# Nanobody mutants against an enoyl-CoA hydratase/isomerase

The target is an enoyl-CoA hydratase/isomerase family protein from Chloroflexota.

Target sequence: MKNLLDNPQTLLIDIQGYVAYITLHRPQAKNAMNYAMIGELFDVFTALKSRPEIRAVVLSGAEGTFCAGGDIKEMRTSPVPASESACNLDAMLQAVNEAPQIVIAKIEGAALGGGLGLVCVSDVAISSETALFGLPEVRLGIAPSFISPYVLARIGLTRSRELMLTGRRFKGAEALNYGLVHQCCPADELDNAVAAVLADIQQCAPGAIAAIKALIFEVADKPPEVTLAYRADLLNALRAGEEAQEGMQSFSQKRPPKWSLKDES

Starting nanobody, numbered sequentially: QVQLQESGGGLVQAGGSLRLSCAASGYTFSLYDMAWYRQAPGKEREFVAAINTEGSPNYADSVKGRFTISRDNAKNTVYLQMNSLKPEDTAVYYCAAFRIDGGKLYSYWGQGTQVTVSS

Modelled complex:
């Protein structure tokens, strides 16, 4: 069996070829993240670390909504201490952010609070024009504490201050303008937009993708001289590996590299 | 902690042969891609040969057909057989071990062994 989680209660998981389609599946709650969903996402993305044959993840929400945020009812009544639930949410966000696969967020309906945070840890985000975004925690007297490092990294300090301190909502065109998402299109074109990204990923060496994600995080907030030895060793390691040899050999032979070929005769 | 120790360098006449060894200690050797690099005086370190965890080799164009890389996982050792040596092969030869696991880089280098090819 090739699945990532046995009997998920809050997710639908469908693996097609090298793509894992993960659907947030609490439609009666607009896919709000409860403790169970956070745990299942953590377990799935932990399992993905040992599944290099899976090259991409498409994350979406069931029945027309991405994720309406955290489960407020559970937050008010849960016996789990805040420190334990905080560790689980932080661990899950880190697992998604650092996944060795490319994570694509396909967004329609709403991505609010924790849901917006989940968008911030995706590598590629594609939104419908009508999708609703926001950080409404301030309007509930709480804060977007555990998503805040990812929000700041994604849309910058000045925009984060404006959105976090007002709780205002905004739609796909503004999300694109702020850098929260990378594409914005009509809802009925979302699947085609995702397919175009997957076609680009088909051309990419999977091990190089994982290495580049680690490289981005390692160098993003450090002076170049601090990372020189790391950057040199990473290139050396990639050159010594099988993918770089196939990539350079295929280029010299004027043929596509093996990872770009469909598994068909 | 992986440690790499090269041996087998020395002085050889052009057209001769040498066999370099690199003994690895510490971790599971079979999980690492192994490589040889070289650095001549006044030049940048350059790739020579690599052998992946499954034993598939690859070579720089300048050494292809003359050098052979191999590995013995039971002895935790990688070898570089250098035949038909030329003066331009003169350099310090370095062994390297690389592993990328979920994007995370693990890299180790030996201290190098001198190869001198006289005309």
């Amino acid at each position: 069996m090739k699945n990532l989680l046995d009997n998920p209660q809050t997710l639908l998981i469908d693996i097609q070829g090298y793509v894992a389609y993960i659907t947030l599946h609490r439609p009666q709650a607009k896919n709000a993240m409860n403790y169970a969903m956070i745990g299942e996402l953590f377990d799935v993305f932990t399992a993905l670390k040992s599944r290099p044959e899976i090259r991409a993840v498409v994350l979406s929400g069931a029945e027309g909504t991405f994720c309406a945020g955290g489960d407020i009812k559970e937050m008010r009544t849960s016996p789990v201490p805040a420190s334990e639930s905080a560790c689980n949410l932080d661990a899950m966000l880190q697992a998604v952010n650092e996944a060795p696969q490319i994570v694509i967020a396909k967004i329609e309906g709403a991505a609010l609070g924790g849901g917006l945070g989940l968008v911030c840890v995706s590598d590629v985000a594609i939104s419908s024009e009508t999708a609703l975004f926001g950080l409404p925690e301030v309007r509930l007297g709480i804060a977007p504490s555990f998503i805040s490092p990812y929000v700041l990294a994604r849309i910058g300090l000045t925009r984060s201050r404006e959105l976090m301190l007002t709780g205002r909502r905004f739609k796909g065109a503004e999300a694109l303008n702020y850098g929260l998402v990378h594409q914005c299109c009509p809802a009925d074109e979302l699947d085609n937009a995702v397919a175009a990204v997957l076609a680009d990923i088909q051309q990419c060496a999977p091990g190089a993708i994982a290495a580049i994600k680690a490289l981005i995080f390692e160098v993003a907030d450090k002076p170049p001289e601090v990372t020189l030895a790391y950057r040199a060793d990473l290139l050396n390691a990639l050159r010594a590996g099988e993918e770089a040899q196939e990539g350079m050999q295929s280029f010299s032979q004027k043929r596509p590299p093996k990872w770009s070929l469909k598994d068909e005769s | 902690q992986v440690q790499l120790q090269e041996s087998g360098g020395g002085l050889v006449q052009a057209g001769g042969s040498l066999r370099l060894s690199c003994a690895a200690s510490g971790y599971t050797f079979s999980l690492y891609d192994m490589a040889w690099y070289r650095q001549a005086p006044g030049k940048e370190r350059e790739f020579v040969a690599a052998i992946n965890t499954e034993g598939s080799p690859n070579y720089a164009d300048s050494v292809k057909g003359r050098f052979t890389i191999s590995r013995d996982n039971a002895k935790n050792t990688v070898y570089l057989q250098m035949n038909s040596l030329k003066p331009e092969d003169t350099a310090v030869y370095y062994c390297a071990a690389f592993r990328i696991d979920g994007g995370k880089l693990y890299s180790y280098w030996g201290q190098g062994t001198q190869v001198t090819v006289s005309s």

Every structure and outcome here is a computed prediction, not a laboratory measurement.

## 1. Asn52Thr

Does Asn52Thr strengthen the binder's hold on the target?

Result: Yes, predicted binding is stronger, and this mutant becomes the baseline. In the binder's CDR2, Asn52 only grazes target Glu242. Thr52 rests against target Gly241 and Glu242 and hydrogen-bonds to the glutamate, as binder Ser56 now does too. Threonine's branched side chain probably holds its hydroxyl where the carboxylate can reach it.

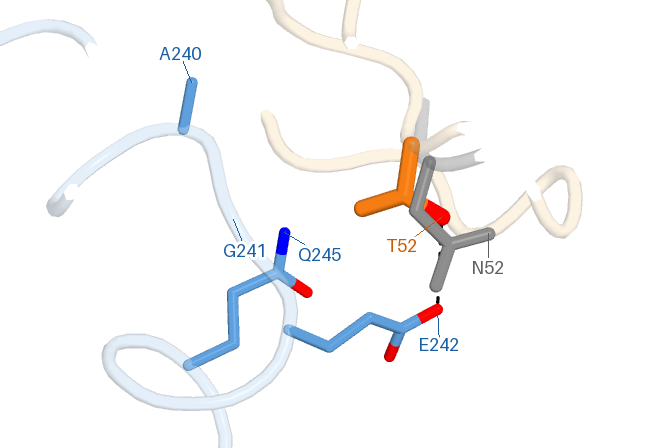
Asn52Thr, with the old side chain gray, the new one orange, and target Ala240, Gly241, Glu242 and Gln245 blue. Throughout, dashed lines are the polar contacts of just the one model drawn; the text follows the consensus of the predictions, so the two can differ.

## 2. Gly103His

What does Gly103His do to binding?

Result: It greatly impairs predicted binding, so Gly103 stays. This CDR3 glycine lightly brushes target Ala210, Ala211 and Ala214. With histidine, the binder cannot be placed reliably, so its new contacts are unknown. A plausible reading is that the loop passes too close to the helical surface to fit a ring.

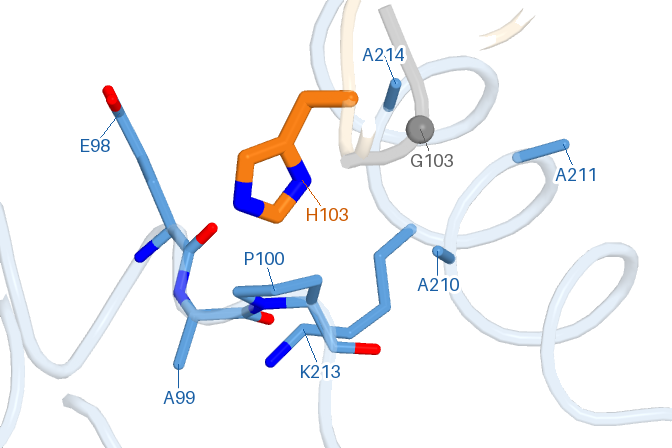
Gly103His laid onto the baseline's pose, near target Pro100, Ala210, Ala211 and Ala214.

## 3. Gly102Ala

Is binding to the target preserved in the Gly102Ala mutant?

Result: It is predicted to be preserved and improved, and Ala102 joins the baseline. Gly102, in CDR3, makes only glancing contact with target Pro100 and Ala210, whereas alanine settles against Pro100. The added methyl may fill a small nonpolar gap and could also steady the loop.

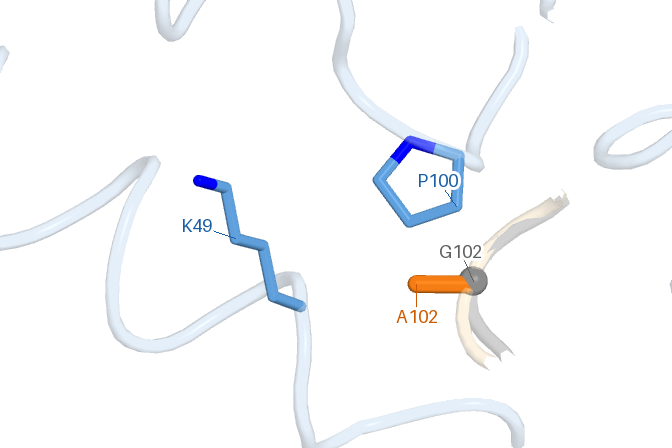
Gly102Ala beside target Lys49 and Pro100.

## 4. Glu54Lys

Should the Glu54Lys mutant bind worse than the baseline?

Result: No, it is expected to bind better, and Lys54 is carried forward. Both the old and new CDR2 side chains lie against target Glu242. No salt bridge appears, so the gain probably comes from replacing a repelling negative charge with a positive one near that glutamate.

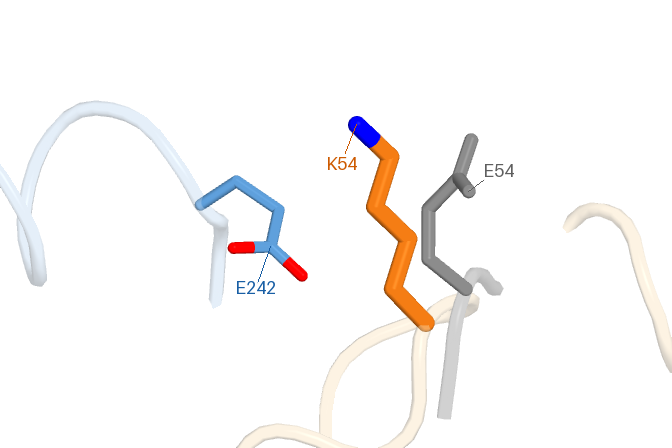
Glu54Lys next to target Glu242.

## 5. Phe98Ser

If we swap in Phe98Ser, does the binder hold the target any differently?

Result: Yes, its modelled hold is far weaker, and the baseline keeps Phe98. The CDR3 ring covers target Asn236 and Ala237, while serine reaches only Ala237. Binder Ile100 gains contact with target Leu234, but binder Ser107 loses its hydrogen bond to target Asp233. A small polar residue seems unable to replace the ring's broad contact with the helix.

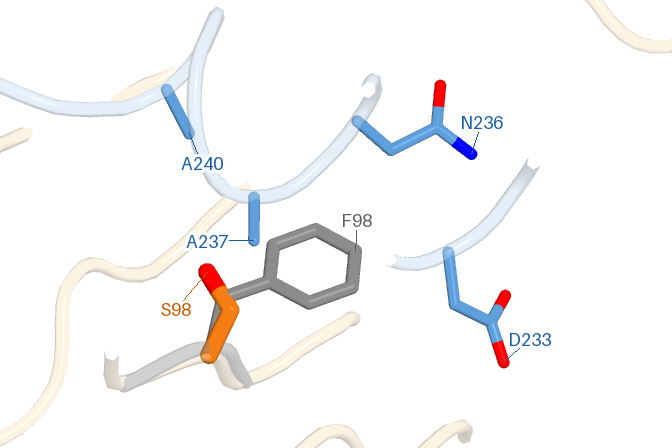
Phe98Ser with target Asp233, Asn236, Ala237 and Ala240.

## 6. Ser107His

Does Ser107His strengthen binding to the target?

Result: No, computed binding gets weaker, so Ser107 remains. At this CDR3 position, serine and histidine each touch target Asp233 and hydrogen-bond to it. The contacts do not explain the loss, though the smaller side chain may fit more easily.

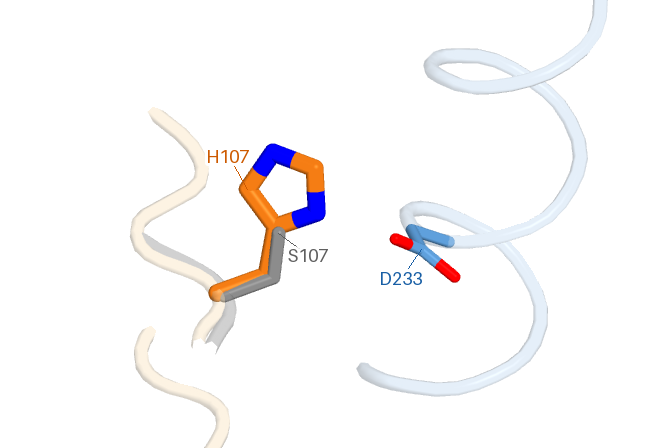
Ser107His alongside target Asp233.

## 7. Asp33Trp

Does Asp33Trp give the binder a firmer hold?

Result: No, predicted binding is much weaker, and Asp33 is retained. In CDR1, Asp33 sits against target Ala240. Tryptophan spreads over target Ala237, Ala240 and Gly241 and hydrogen-bonds to the Ala237 backbone. However, binder Thr52 and Ser56 lose their hydrogen bonds to target Glu242, and binder Ser107 no longer fits closely against target Asp233. The bulky ring appears to make its own contacts at the expense of others.

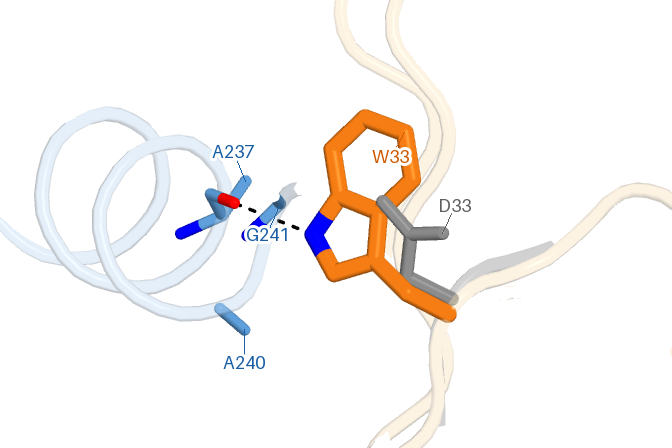
Asp33Trp with target Ala237, Ala240 and Gly241.

## 8. Leu105Asn

How does Leu105Asn affect binding?

Result: It severely impairs modelled binding, and the baseline is unchanged. Leu105 in CDR3 nestles against target Tyr230, Asp233 and Leu234. The mutant's position on the target is too uncertain for its contacts to be described. Asparagine is similar in size but polar, which suggests that this helical patch needs a hydrophobic partner.

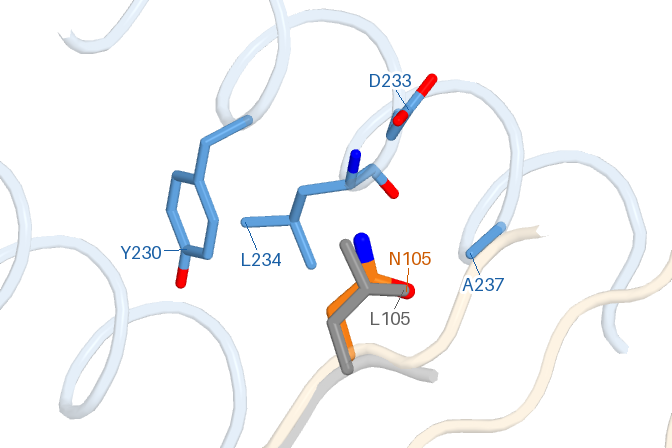
Leu105Asn with target Tyr230, Asp233, Leu234 and Ala237.

## 9. Ala102Val

Does the Ala102Val mutant preserve binding?

Result: No, predicted binding is sharply reduced, so Ala102 stays. Valine keeps the CDR3 contact with target Pro100 and also reaches target Lys49, but binder Asp33 loses contact with target Ala240. Since alanine outperforms both glycine and valine, there seems to be room for a methyl, while a branched group may shift the binder.

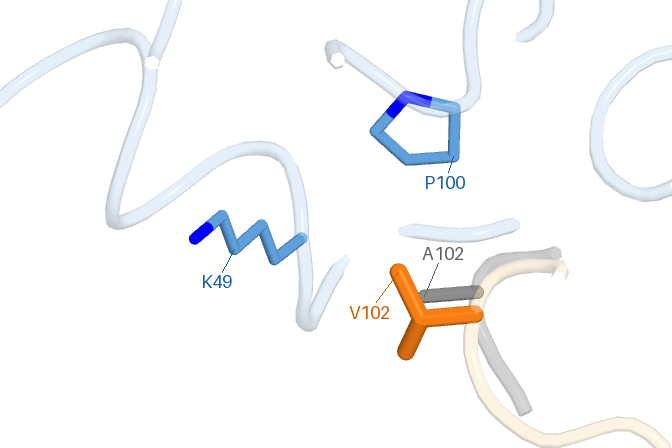
Ala102Val near target Lys49 and Pro100.

## 10. Ser56Thr

Should we expect Ser56Thr to bind worse than the baseline?

Result: No, it is predicted to bind about equally, and the baseline keeps Ser56. This CDR2 serine hydrogen-bonds to target Glu242 and, through its own backbone, to target Gln245. Threonine, which also carries a hydroxyl, keeps only the Glu242 bond, suggesting that the backbone bond adds little.

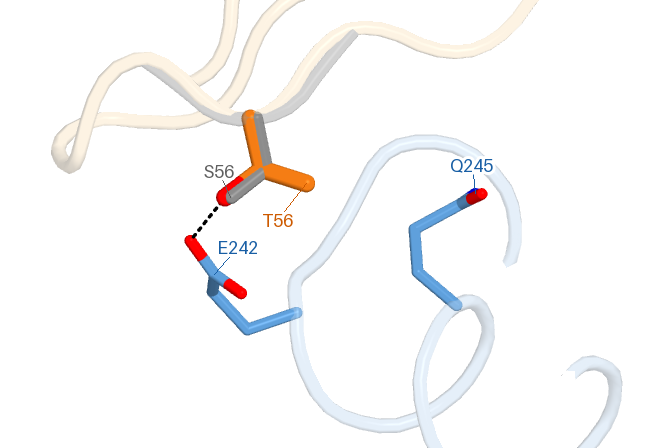
Ser56Thr beside target Glu242 and Gln245.

## 11. Leu31Lys

With Leu31Lys swapped in, does the binder hold on any differently?

Result: Not really; computed binding is much as before, and the mutation is not carried forward. Neither leucine nor lysine at this CDR1 position makes consistent contact with the target, which probably explains why such different chemistry is tolerated.

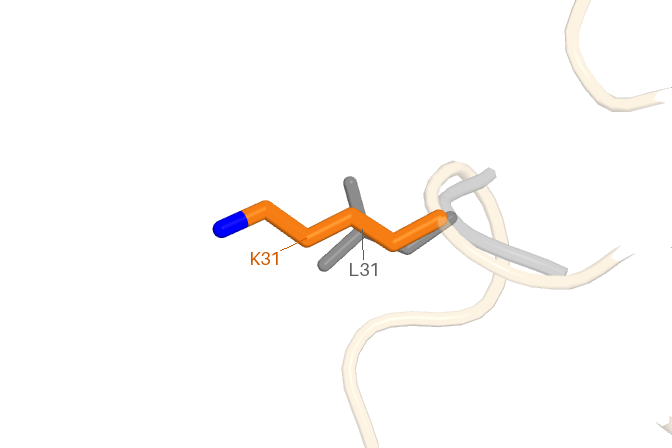
Leu31Lys, with no target residue close enough to be drawn.

## 12. Asp33Gly

Does Asp33Gly make binding stronger?

Result: No, modelled binding becomes far weaker, so Asp33 stays. Glycine gives up the CDR1 contact with target Ala240, and a new contact between binder Phe98 and target Asp233 does not compensate. With tryptophan also faring badly, the position may need an intermediate size, or aspartate itself may support the neighboring loops.

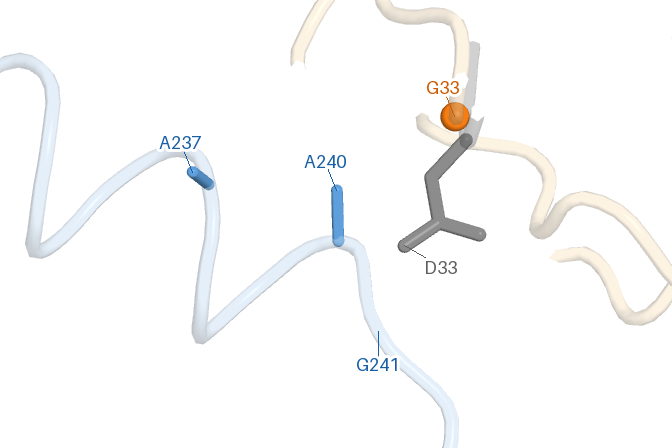
Asp33Gly near target Ala237, Ala240 and Gly241.

## 13. Ile100Phe

Does Ile100Phe tighten the binder's grip on the target?

Result: No, the predicted grip is much weaker, and Ile100 remains. This CDR3 isoleucine fits among target Ala211, Ala237 and Leu238. Phenylalanine keeps Ala211 but trades the others for target Ala210, Ala214 and Leu234, while binder Ala102 comes away from target Pro100. Both side chains are hydrophobic, so size and shape are the likely problem.

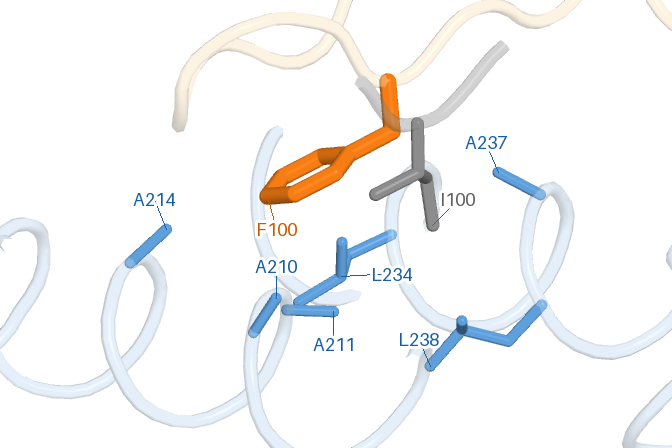
Ile100Phe among target Ala210, Ala211, Ala214, Leu234, Ala237 and Leu238.

## 14. Ser56Arg

What effect does Ser56Arg have on binding?

Result: It leaves predicted binding essentially unchanged, and Ser56 is kept. Arginine replaces the CDR2 serine's hydrogen bonds with a salt bridge to target Glu242 and a contact with target Gln245. It also approaches target Lys258, where repulsion may offset the attraction. Since serine, threonine and arginine fare alike, the position may simply accept various partners for Glu242.

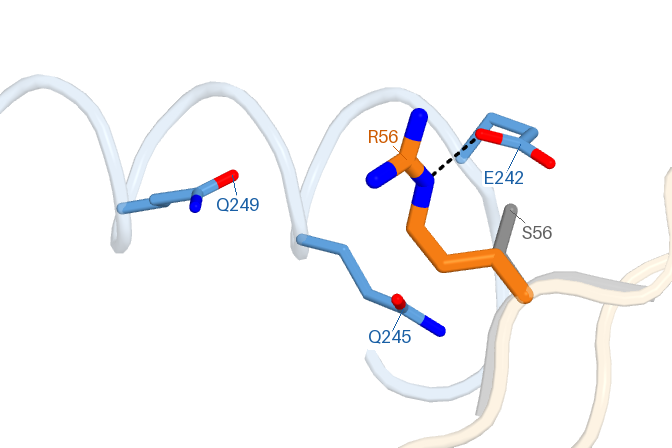
Ser56Arg with target Glu242, Gln245 and Gln249.

## What this target wants from a binder

The best design is Asn52Thr + Glu54Lys + Gly102Ala. It is predicted to bind far better than the starting nanobody, and its interface is modelled with confidence.

Final sequence: QVQLQESGGGLVQAGGSLRLSCAASGYTFSLYDMAWYRQAPGKEREFVAAITTKGSPNYADSVKGRFTISRDNAKNTVYLQMNSLKPEDTAVYYCAAFRIDAGKLYSYWGQGTQVTVSS

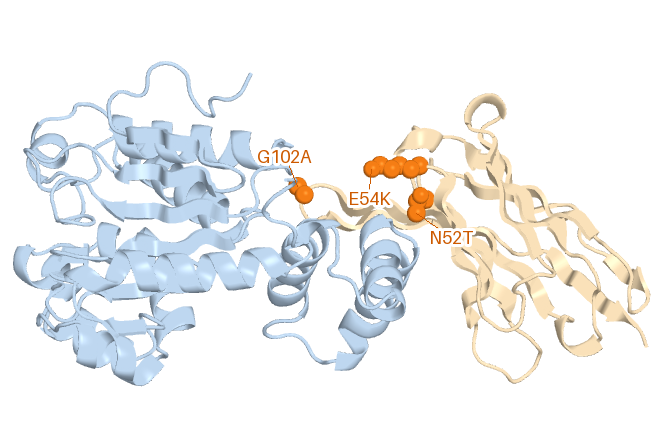
The whole final complex, with the target pale blue, the binder pale orange and the side chains of Asn52Thr + Glu54Lys + Gly102Ala as orange spheres.

The predictions favor a hydrophobic CDR3 core on the target's helices: aromatic Phe98 over target Asn236 and Ala237, branched aliphatic Ile100 by target Ala211, Ala237 and Leu238, and nonpolar Leu105 by target Tyr230 and Leu234. Nearby binder positions do best when small, with alanine at 102, glycine at 103 and serine at 107. Binder framework residues Tyr37 and Trp109 hydrogen-bond to target Asn236 and Asp233 respectively, though no mutant tests their importance.

Around target Glu242, the predictions favor threonine's hydroxyl at binder position 52 and lysine over glutamate at 54. Binder position 56 accepts several hydrogen-bond donors, and 31 takes leucine or lysine. Opposite target Ala240, binder Asp33 is preferred to both a much larger and a much smaller residue.

The changes to avoid, on these predictions, are polar replacements at binder positions 98 and 105, extra bulk at 33, 100, 103 and 107, growth beyond alanine at 102, and loss of the side chain at 33. A new local contact can accompany weaker predicted binding when contacts elsewhere give way.